# Nanobody edits against a Flavobacteriaceae HTH araC/xylS-type domain-containing protein

The target is an HTH araC/xylS-type domain-containing protein from Flavobacteriaceae.

Target sequence: MFPSSEVTTNNIDEIFLDKATKIIVNNISDVDFKQEDLLKEMGIGRSQLYRKINSLTGNNPSYFIRTIRLRYASDLLVQNKYSIKEVTHLSGFNSTAYFSKTFRELFNVTPSEYIEQHKKETE

Starting nanobody, numbered sequentially along the chain: QVQLVESGGGLVQAGGSLKVSCAASGRTFSNYSMAWFRQAPGKEREFVSGINWLGRTLYADSVKGRFTISRDNTKNTVSLQMDSLKPEDTAVYYCAAGRPYGVGVSDPNDMAYWGQGTQVTVSS

Predicted structure:
Amino acid sequence: MFPSSEVTTNNIDEIFLDKATKIIVNNISDVDFKQEDLLKEMGIGRSQLYRKINSLTGNNPSYFIRTIRLRYASDLLVQNKYSIKEVTHLSGFNSTAYFSKTFRELFNVTPSEYIEQHKKETE
Amino acid sequence: QVQLVESGGGLVQAGGSLKVSCAASGRTFSNYSMAWFRQAPGKEREFVSGINWLGRTLYADSVKGRFTISRDNTKNTVSLQMDSLKPEDTAVYYCAAGRPYGVGVSDPNDMAYWGQGTQVTVSS
Repeated sequence: MFPSSEVTTNNIDEIFLDKATKIIVNNISDVDFKQEDLLKEMGIGRSQLYRKINSLTGNNPSYFIRTIRLRYASDLLVQNKYSIKEVTHLSGFNSTAYFSKTFRELFNVTPSEYIEQHKKETE
Repeated sequence: QVQLVESGGGLVQAGGSLKVSCAASGRTFSNYSMAWFRQAPGKEREFVSGINWLGRTLYADSVKGRFTISRDNTKNTVSLQMDSLKPEDTAVYYCAAGRPYGVGVSDPNDMAYWGQGTQVTVSS
């Protein structure tokens, strides 16, 4: 196992993940944005992207992109300005059914339940 | 939209321990990366420790092995346990939250929200 220098390595990994996340967010509503577009903007090869994202997040790049979309959607949902259908499209999903299913997988509640939970938190 | 309030600062003898905490108010705390920065008089604000929304931690070299960051998404808090304190640790400690969806914690220019700070003073 690595000594205390693992934290320095994590700083480099932080820069990598932050760049990847910024690119994804800049393209968040584009339903056709995929890992191929991410690797182009990162300037790296497919295997390097996969290894870095997987080692740092435990997920493949497509799942990571989807996770960012879902978290972006969660922030839109609690604003109480958009319907679930609008949030679906604003966060880069083209199917509300698929959005709701994957949202539930990540957050353990439906989008509607998520909205209700966060109304109570704003008191 | 996010308000951050630090607590737990104070005066402590060198070699002692202190825990500072940050309570976050606002929506979707679990989506935010959180960090502690500190600023001593006459110095620039410097990174101390962070924990991103993926749960990964990062520490400045000067505090590795002595400080431990943790978060509790149920209580919307982030804490910094500071052990083996040195006079050089004397500073105002600031809690900060990143931009939504950002994972970077170490650059103060990437922080979107800041607390008012809590003073930590370590005497010899």

All structures and binding outcomes described here are computed predictions, and none has been measured experimentally.

Step 1. Y101K+D110E changes two CDR3 residues of the nanobody. Tyr101 lies against target Arg71 and Tyr72 and hydrogen bonds to Asp75, while binder Asp110 sits near the like charge of target Asp18. The variant ranks lower than the parent sequence, here the starting design, and is dropped. No reliable binding mode emerges. Lysine probably cannot replace the ring's flat surface, and glutamate leaves the charge repulsion unresolved, but the two effects cannot be separated.

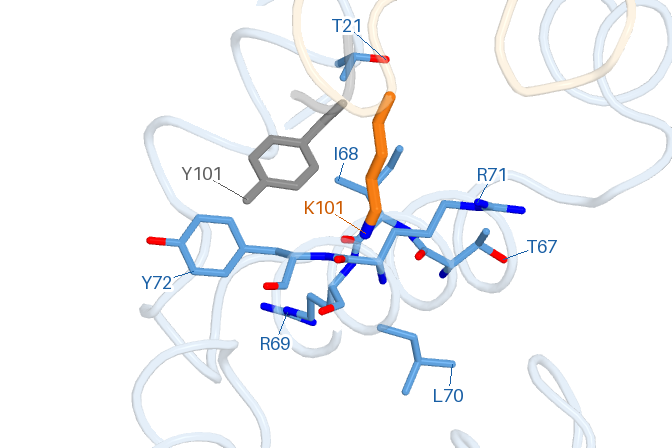
Y101K laid onto the parent pose near target Arg71 and Tyr72, with the old side chain gray, the new one orange and target residues blue. Throughout, dashed lines are the polar contacts of just the one model drawn; the text goes by what most predictions agree on, which may be fewer bonds.

Step 2. T28F+Y101R replaces Thr28 in CDR1, which hydrogen bonds to target Asp75 and touches Val78, along with Tyr101 and its contacts to target Arg71, Tyr72 and Asp75. This pair is expected to give a weaker binder. Its placement on the target is uncertain. Both edits remove a hydroxyl partner of Asp75, and the new arginine may also be repelled by target Arg71.

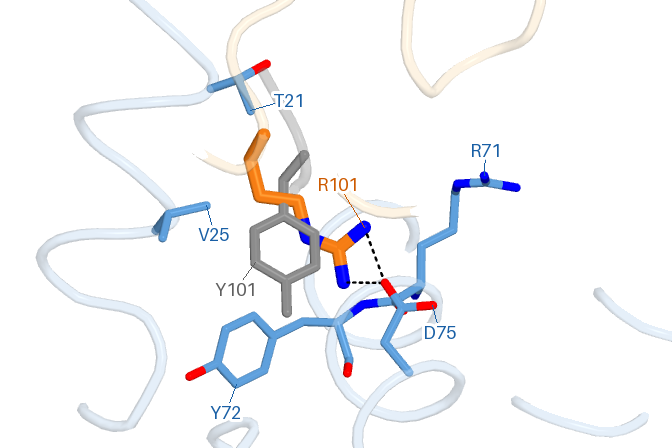
Y101R with target Arg71, Tyr72 and Asp75.

Step 3. V105A shortens a CDR3 residue whose backbone hydrogen bonds to target Glu14. The edit is predicted to diminish binding, and the complex has no dependable geometry. Because alanine has the same backbone groups, the contact alone does not explain the result. Valine may help hold the loop in shape.

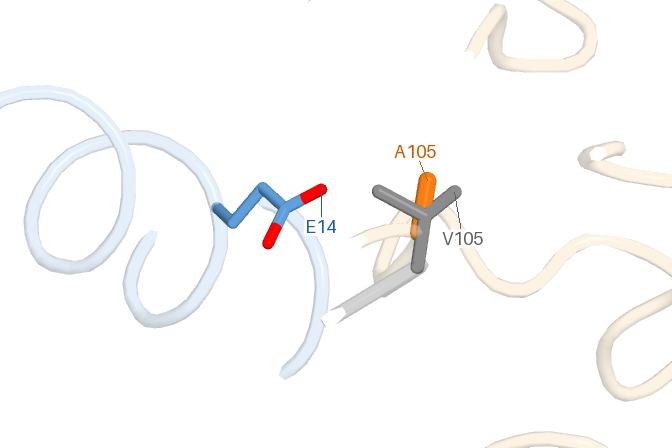
V105A beside target Glu14.

Step 4. N31D+V103I alters both CDR1 and CDR3. Asn31 hydrogen bonds to target Arg71, Ser74 and Asp75, and Val103 rests on target Leu17 and Asp18. The design ranks lower, with no well-defined pose. Aspartate lacks the amide donor and would bring negative charge near Asp75, which may disturb this arrangement, although the isoleucine could equally be responsible.

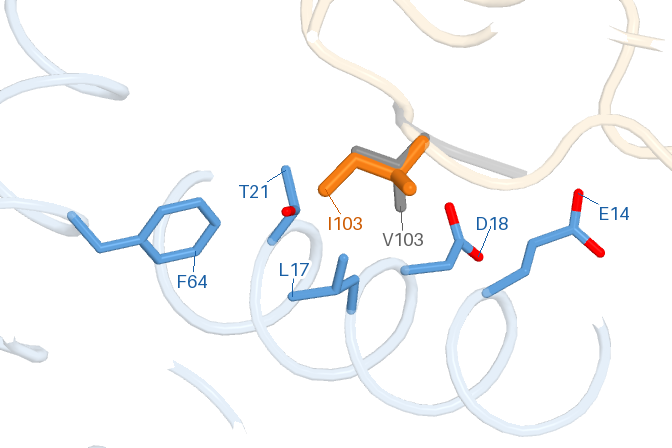
V103I laid onto the parent pose near target Leu17, Asp18 and Phe64.

Step 5. R27Y+L58D exchanges Arg27 in CDR1, which contacts target Val78, and Leu58 in CDR2, which contacts target Asn10. A weaker binder is expected. The variant cannot be placed with confidence, so any explanation is tentative. Tyrosine is less adaptable than arginine, and the added aspartate may be unwelcome near the target's acidic Asp13 and Glu14.

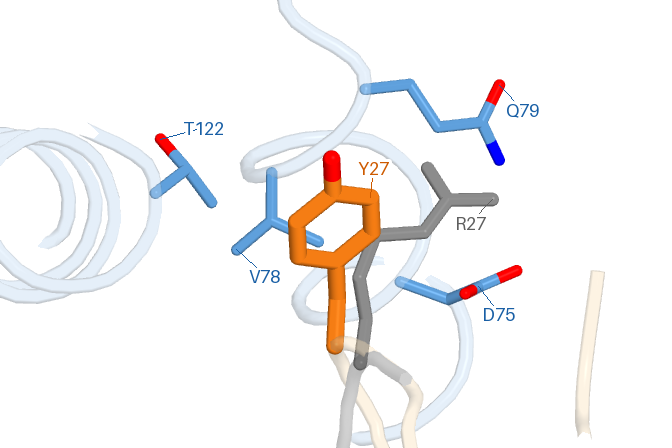
R27Y with target Asp75, Val78 and Gln79.

Step 6. S30W+Y101F enlarges Ser30 in CDR1, whose backbone hydrogen bonds to target Arg71, and removes the Tyr101 hydroxyl that bonds to target Asp75. Together the edits are predicted to diminish binding, and no trustworthy pose results. Phenylalanine keeps the ring, so the lost hydrogen bond is one candidate cause and crowding by tryptophan is another.

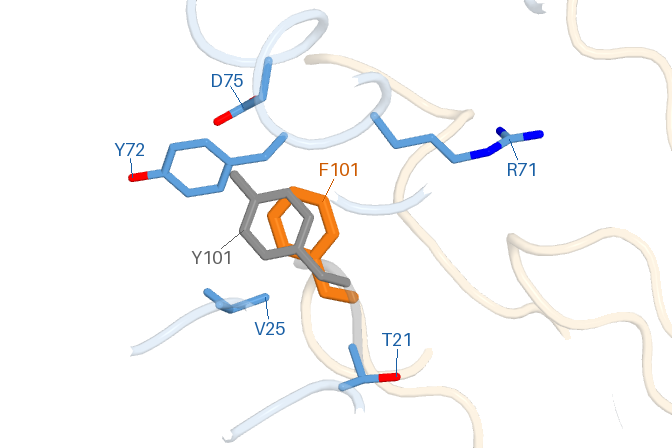
Y101F among target Val25, Arg71, Tyr72 and Asp75.

Step 7. P100H+G104R changes two CDR3 positions. Pro100 has no consistent target contact, and Gly104 forms a backbone hydrogen bond to target Asp18. The ranking is essentially unchanged, so the starting design remains the parent sequence. His100 grazes target Asp75, and Arg104 lies along target Glu14 and Asp18 without a salt bridge or the earlier backbone bond. Binder Arg56 gains contact with target Thr57, and the repulsion between binder Asp110 and target Asp18 disappears. These gains and losses apparently cancel.

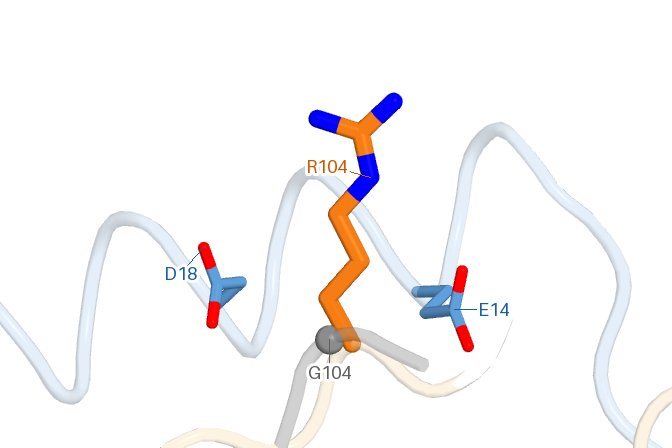
G104R with target Glu14 and Asp18.

Step 8. V103L lengthens the CDR3 side chain that rests on target Leu17 and Asp18. This variant is expected to be a weaker binder, and its position on the target is unresolved. Both residues are hydrophobic, so shape is the likelier issue: the forked end of leucine may fit poorly against this helix.

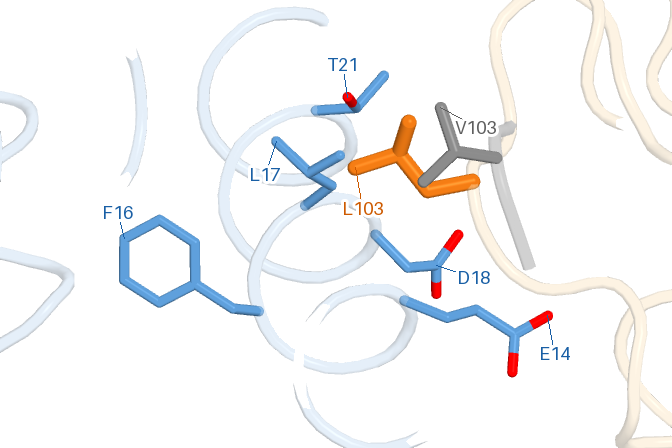
V103L laid onto the parent pose near target Leu17, Asp18 and Thr21.

Step 9. T28R, made alone, replaces the CDR1 threonine that hydrogen bonds to target Asp75 and touches Val78. It ranks lower than the parent sequence and yields no reliable complex. Although arginine complements the charge of Asp75, its length probably prevents it from reproducing threonine's close-range bond. As in step 2, a large residue here accompanies a decline.

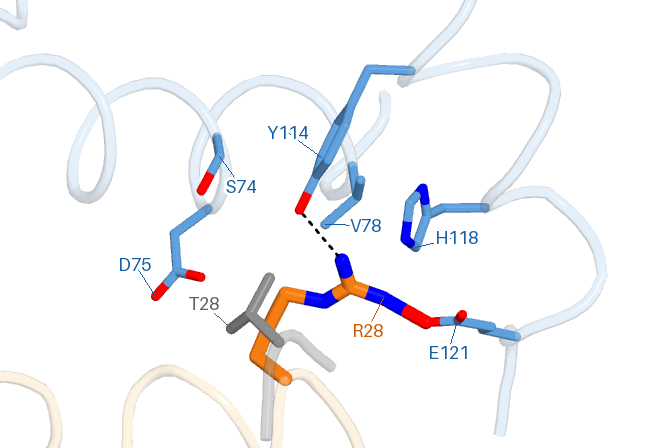
T28R with target Asp75, Val78, Tyr114 and His118.

Step 10. S106T adds a methyl group to a CDR3 serine that hydrogen bonds to target Asn11 and Glu14, reaching the latter through its backbone as well. The edit is predicted to diminish binding, leaving the pose uncertain. The hydroxyl is still present, so the added branch may crowd the site or turn that group away from its partners.

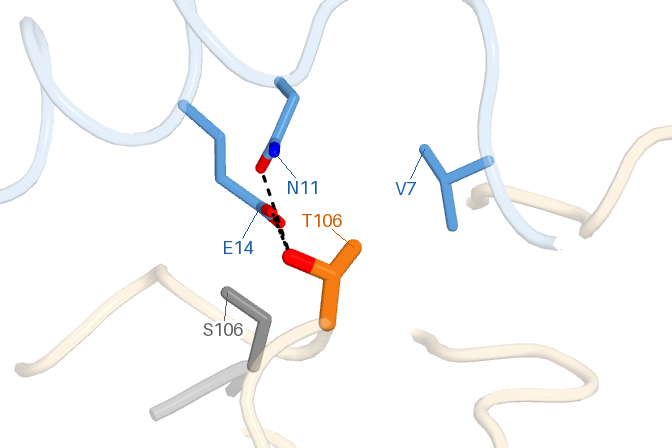
S106T with target Val7, Asn11 and Glu14.

Step 11. P100L+G104N returns to Pro100, which has no regular target partner, and Gly104, with its backbone bond to target Asp18. The pair is predicted to boost binding, and the variant becomes the parent sequence. Leu100 makes no consistent contact, while Asn104 keeps the backbone bond and also rests against Asp18. In CDR2, Asn52 gains a hydrogen bond to target Glu14, and Arg56 touches Glu14 and forms a salt bridge with target Asp13. Binder Val105 and Ser106 each give up a hydrogen bond to Glu14. The benefit may come from this redistribution over the acidic patch, but neither edit is isolated.

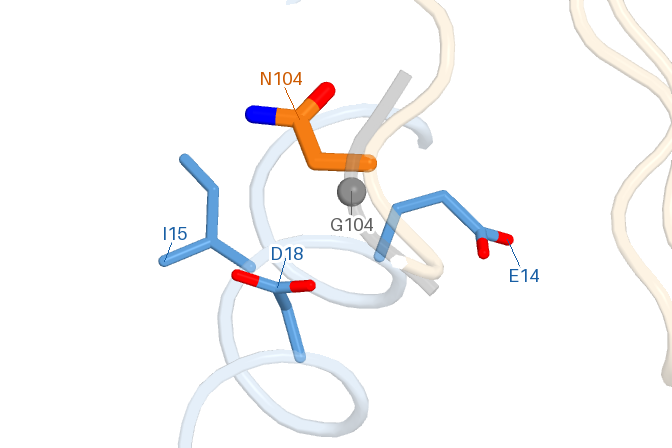
G104N with target Glu14, Ile15 and Asp18.

Step 12. R27K+V103M edits Arg27, which now touches target Val78 and hydrogen bonds to its backbone, and Val103, which contacts target Leu17 and Asp18 and has a backbone bond to the latter. The variant is expected to be a much stronger binder and is carried forward. Lys27 retains both interactions and adds target Thr122. Met103 keeps valine's contacts and extends to target Phe64. Binder Tyr101 gains packing against target Arg71, while binder Arg56 loses its contact with target Glu14. Unbranched, flexible methionine may reach a hydrophobic surface that the branched residues cannot. However, the lysine may contribute, and leucine and isoleucine were tried in a different parent sequence.

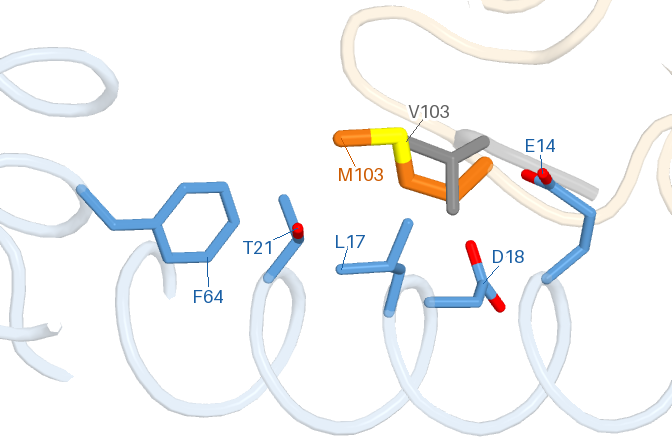
V103M with target Leu17, Asp18, Thr21 and Phe64.

Step 13. N31D, this time alone, replaces the asparagine bonded to target Arg71, Ser74 and Asp75. The variant ranks about level with the parent sequence and is not retained. The nanobody shifts: Asp31 forms a backbone bond to target Arg71, touches Phe107 and hydrogen bonds to Tyr114. Binder Gln1, Thr28 and Tyr32 pick up target Thr122, Tyr114 and His118, respectively, while Lys27 loses target Val78 and Thr122. The new contacts seem to compensate for the old, so an unchanged rank conceals a different interface.

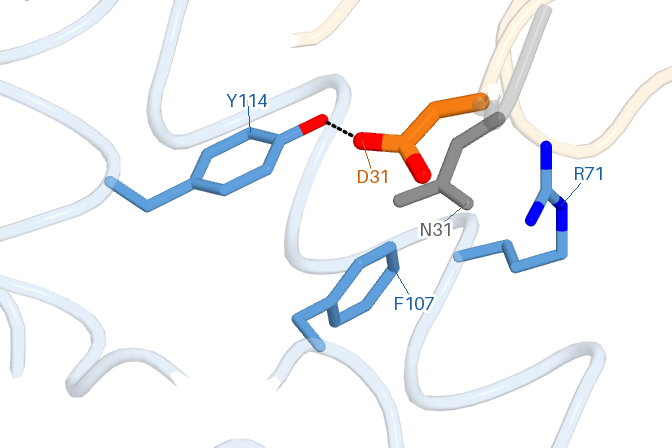
N31D with target Arg71, Phe107 and Tyr114, with the old binder laid onto the new pose.

Step 14. N52I+Y101R replaces Asn52 in CDR2, now only brushing target Glu14 and Leu17, and Tyr101, which contacts target Val25, Arg71 and Tyr72 and hydrogen bonds to Asp75. The design ranks far lower and has no credible pose. Loss of the tyrosine is the likelier cause, given its many contacts and the declines in steps 1, 2 and 6, though each of those also includes another edit.

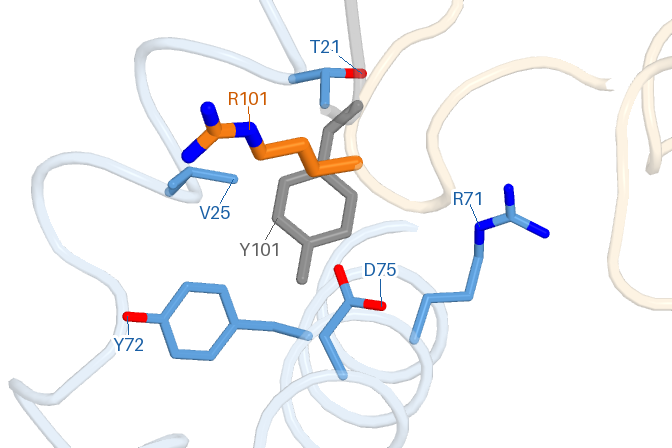
Y101R with target Val25, Arg71, Tyr72 and Asp75.

Step 15. S30Y+L54S changes two lightly engaged residues: Ser30 skims target Arg71, and Leu54 in CDR2 skims target Thr57 and Phe64. A much weaker binder is expected. Tyr30 hydrogen bonds to target Arg71 and lies against it and Phe107, whereas Ser54 has no lasting contact. Binder Arg56 regains target Glu14, but Lys27 loses its bond to target Val78, Thr28 loses contact with that valine, and Tyr101 no longer packs against target Asp75. The bulky tyrosine may displace its neighbors, or the leucine may matter more than its light contacts suggest.

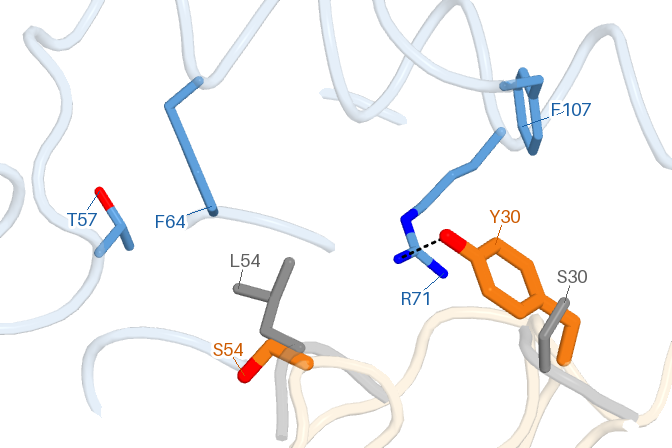
S30Y+L54S with target Thr57, Phe64, Arg71 and Phe107.

Step 16. N31G+L100G removes the side chains of Asn31, bonded to target Arg71, Ser74 and Asp75, and Leu100, which now rests on Asp75. The pair is predicted to diminish binding sharply, and no dependable complex forms in the model. Two glycines probably both strip contacts from this helix and loosen the loops, with no side chain available to find substitutes as aspartate does in step 13.

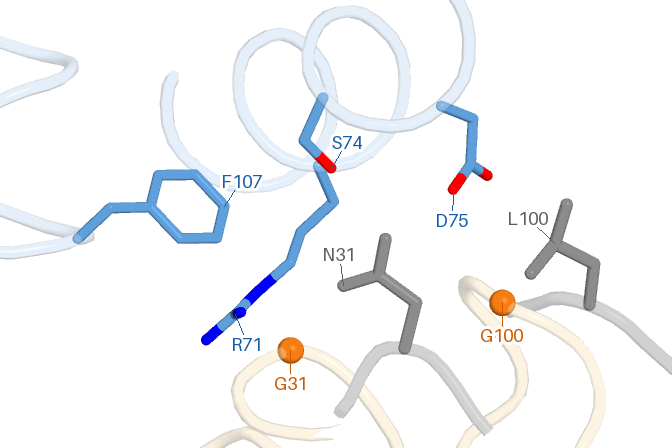
N31G+L100G with target Arg71, Ser74 and Asp75.

Step 17. W53I replaces the CDR2 tryptophan that lies against target Ile68 and Arg71. The variant ranks higher and is kept. Ile53 gives up Ile68 but still touches Arg71 and adds a backbone hydrogen bond to it, while binder Leu58 gains contact with target Glu14. The smaller side chain likely lets the loop backbone approach Arg71 more closely.

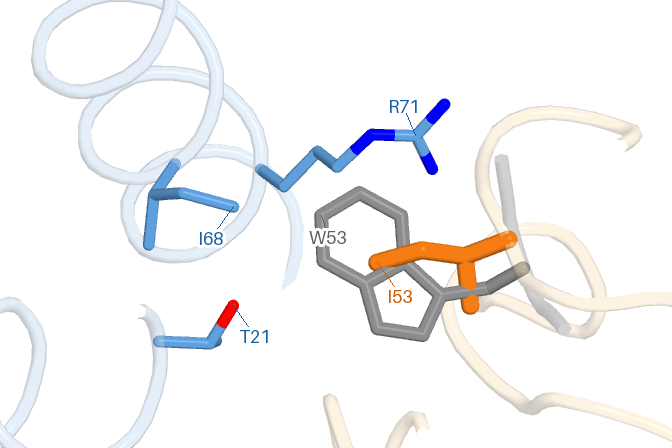
W53I with target Thr21, Ile68 and Arg71.

The best design carries R27K+W53I+P100L+V103M+G104N. It ranks far higher than the starting nanobody, and its interface is predicted with confidence.

Final sequence: QVQLVESGGGLVQAGGSLKVSCAASGKTFSNYSMAWFRQAPGKEREFVSGINILGRTLYADSVKGRFTISRDNTKNTVSLQMDSLKPEDTAVYYCAAGRLYGMNVSDPNDMAYWGQGTQVTVSS

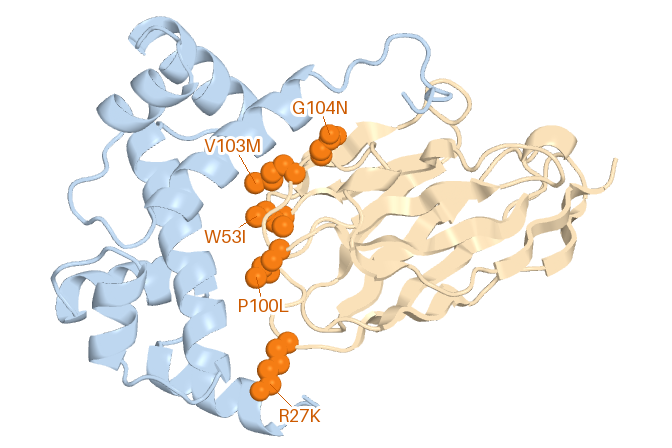
The final complex, with the target pale blue, the binder pale orange and side chains that differ from the start shown as orange spheres.

The predictions favor a binder that engages two helical patches of the target. At target Arg71 to Val78, they favor a short hydroxyl side chain at binder position 28 and tyrosine at 101, both bonding to Asp75. Asparagine at 31 supplies further hydrogen bonds, although aspartate is tolerated in one background with a shifted pose. Lysine at 27 suits target Val78, and isoleucine at 53 is preferred to tryptophan beside target Arg71.

At target Asn11 to Thr21, the favored binder residues are a flexible, hydrophobic methionine at 103, asparagine at 104 against Asp18, valine at 105 and serine at 106 for Asn11. Binder Arg56 complements target Asp13 and Glu14, and Leu54 covers target Thr57 and Phe64. The gains involving positions 27, 100, 103 and 104 come from paired edits, so individual credit remains uncertain.

The clearest edits to avoid are T28R, V103L, V105A and S106T, each predicted to diminish binding by itself. Paired edits also argue against replacing Tyr101, placing a bulky aromatic at 30, or putting glycines at 31 and 100. Even chemically conservative edits can be costly here, and added charge or extra contacts do not ensure stronger predicted binding.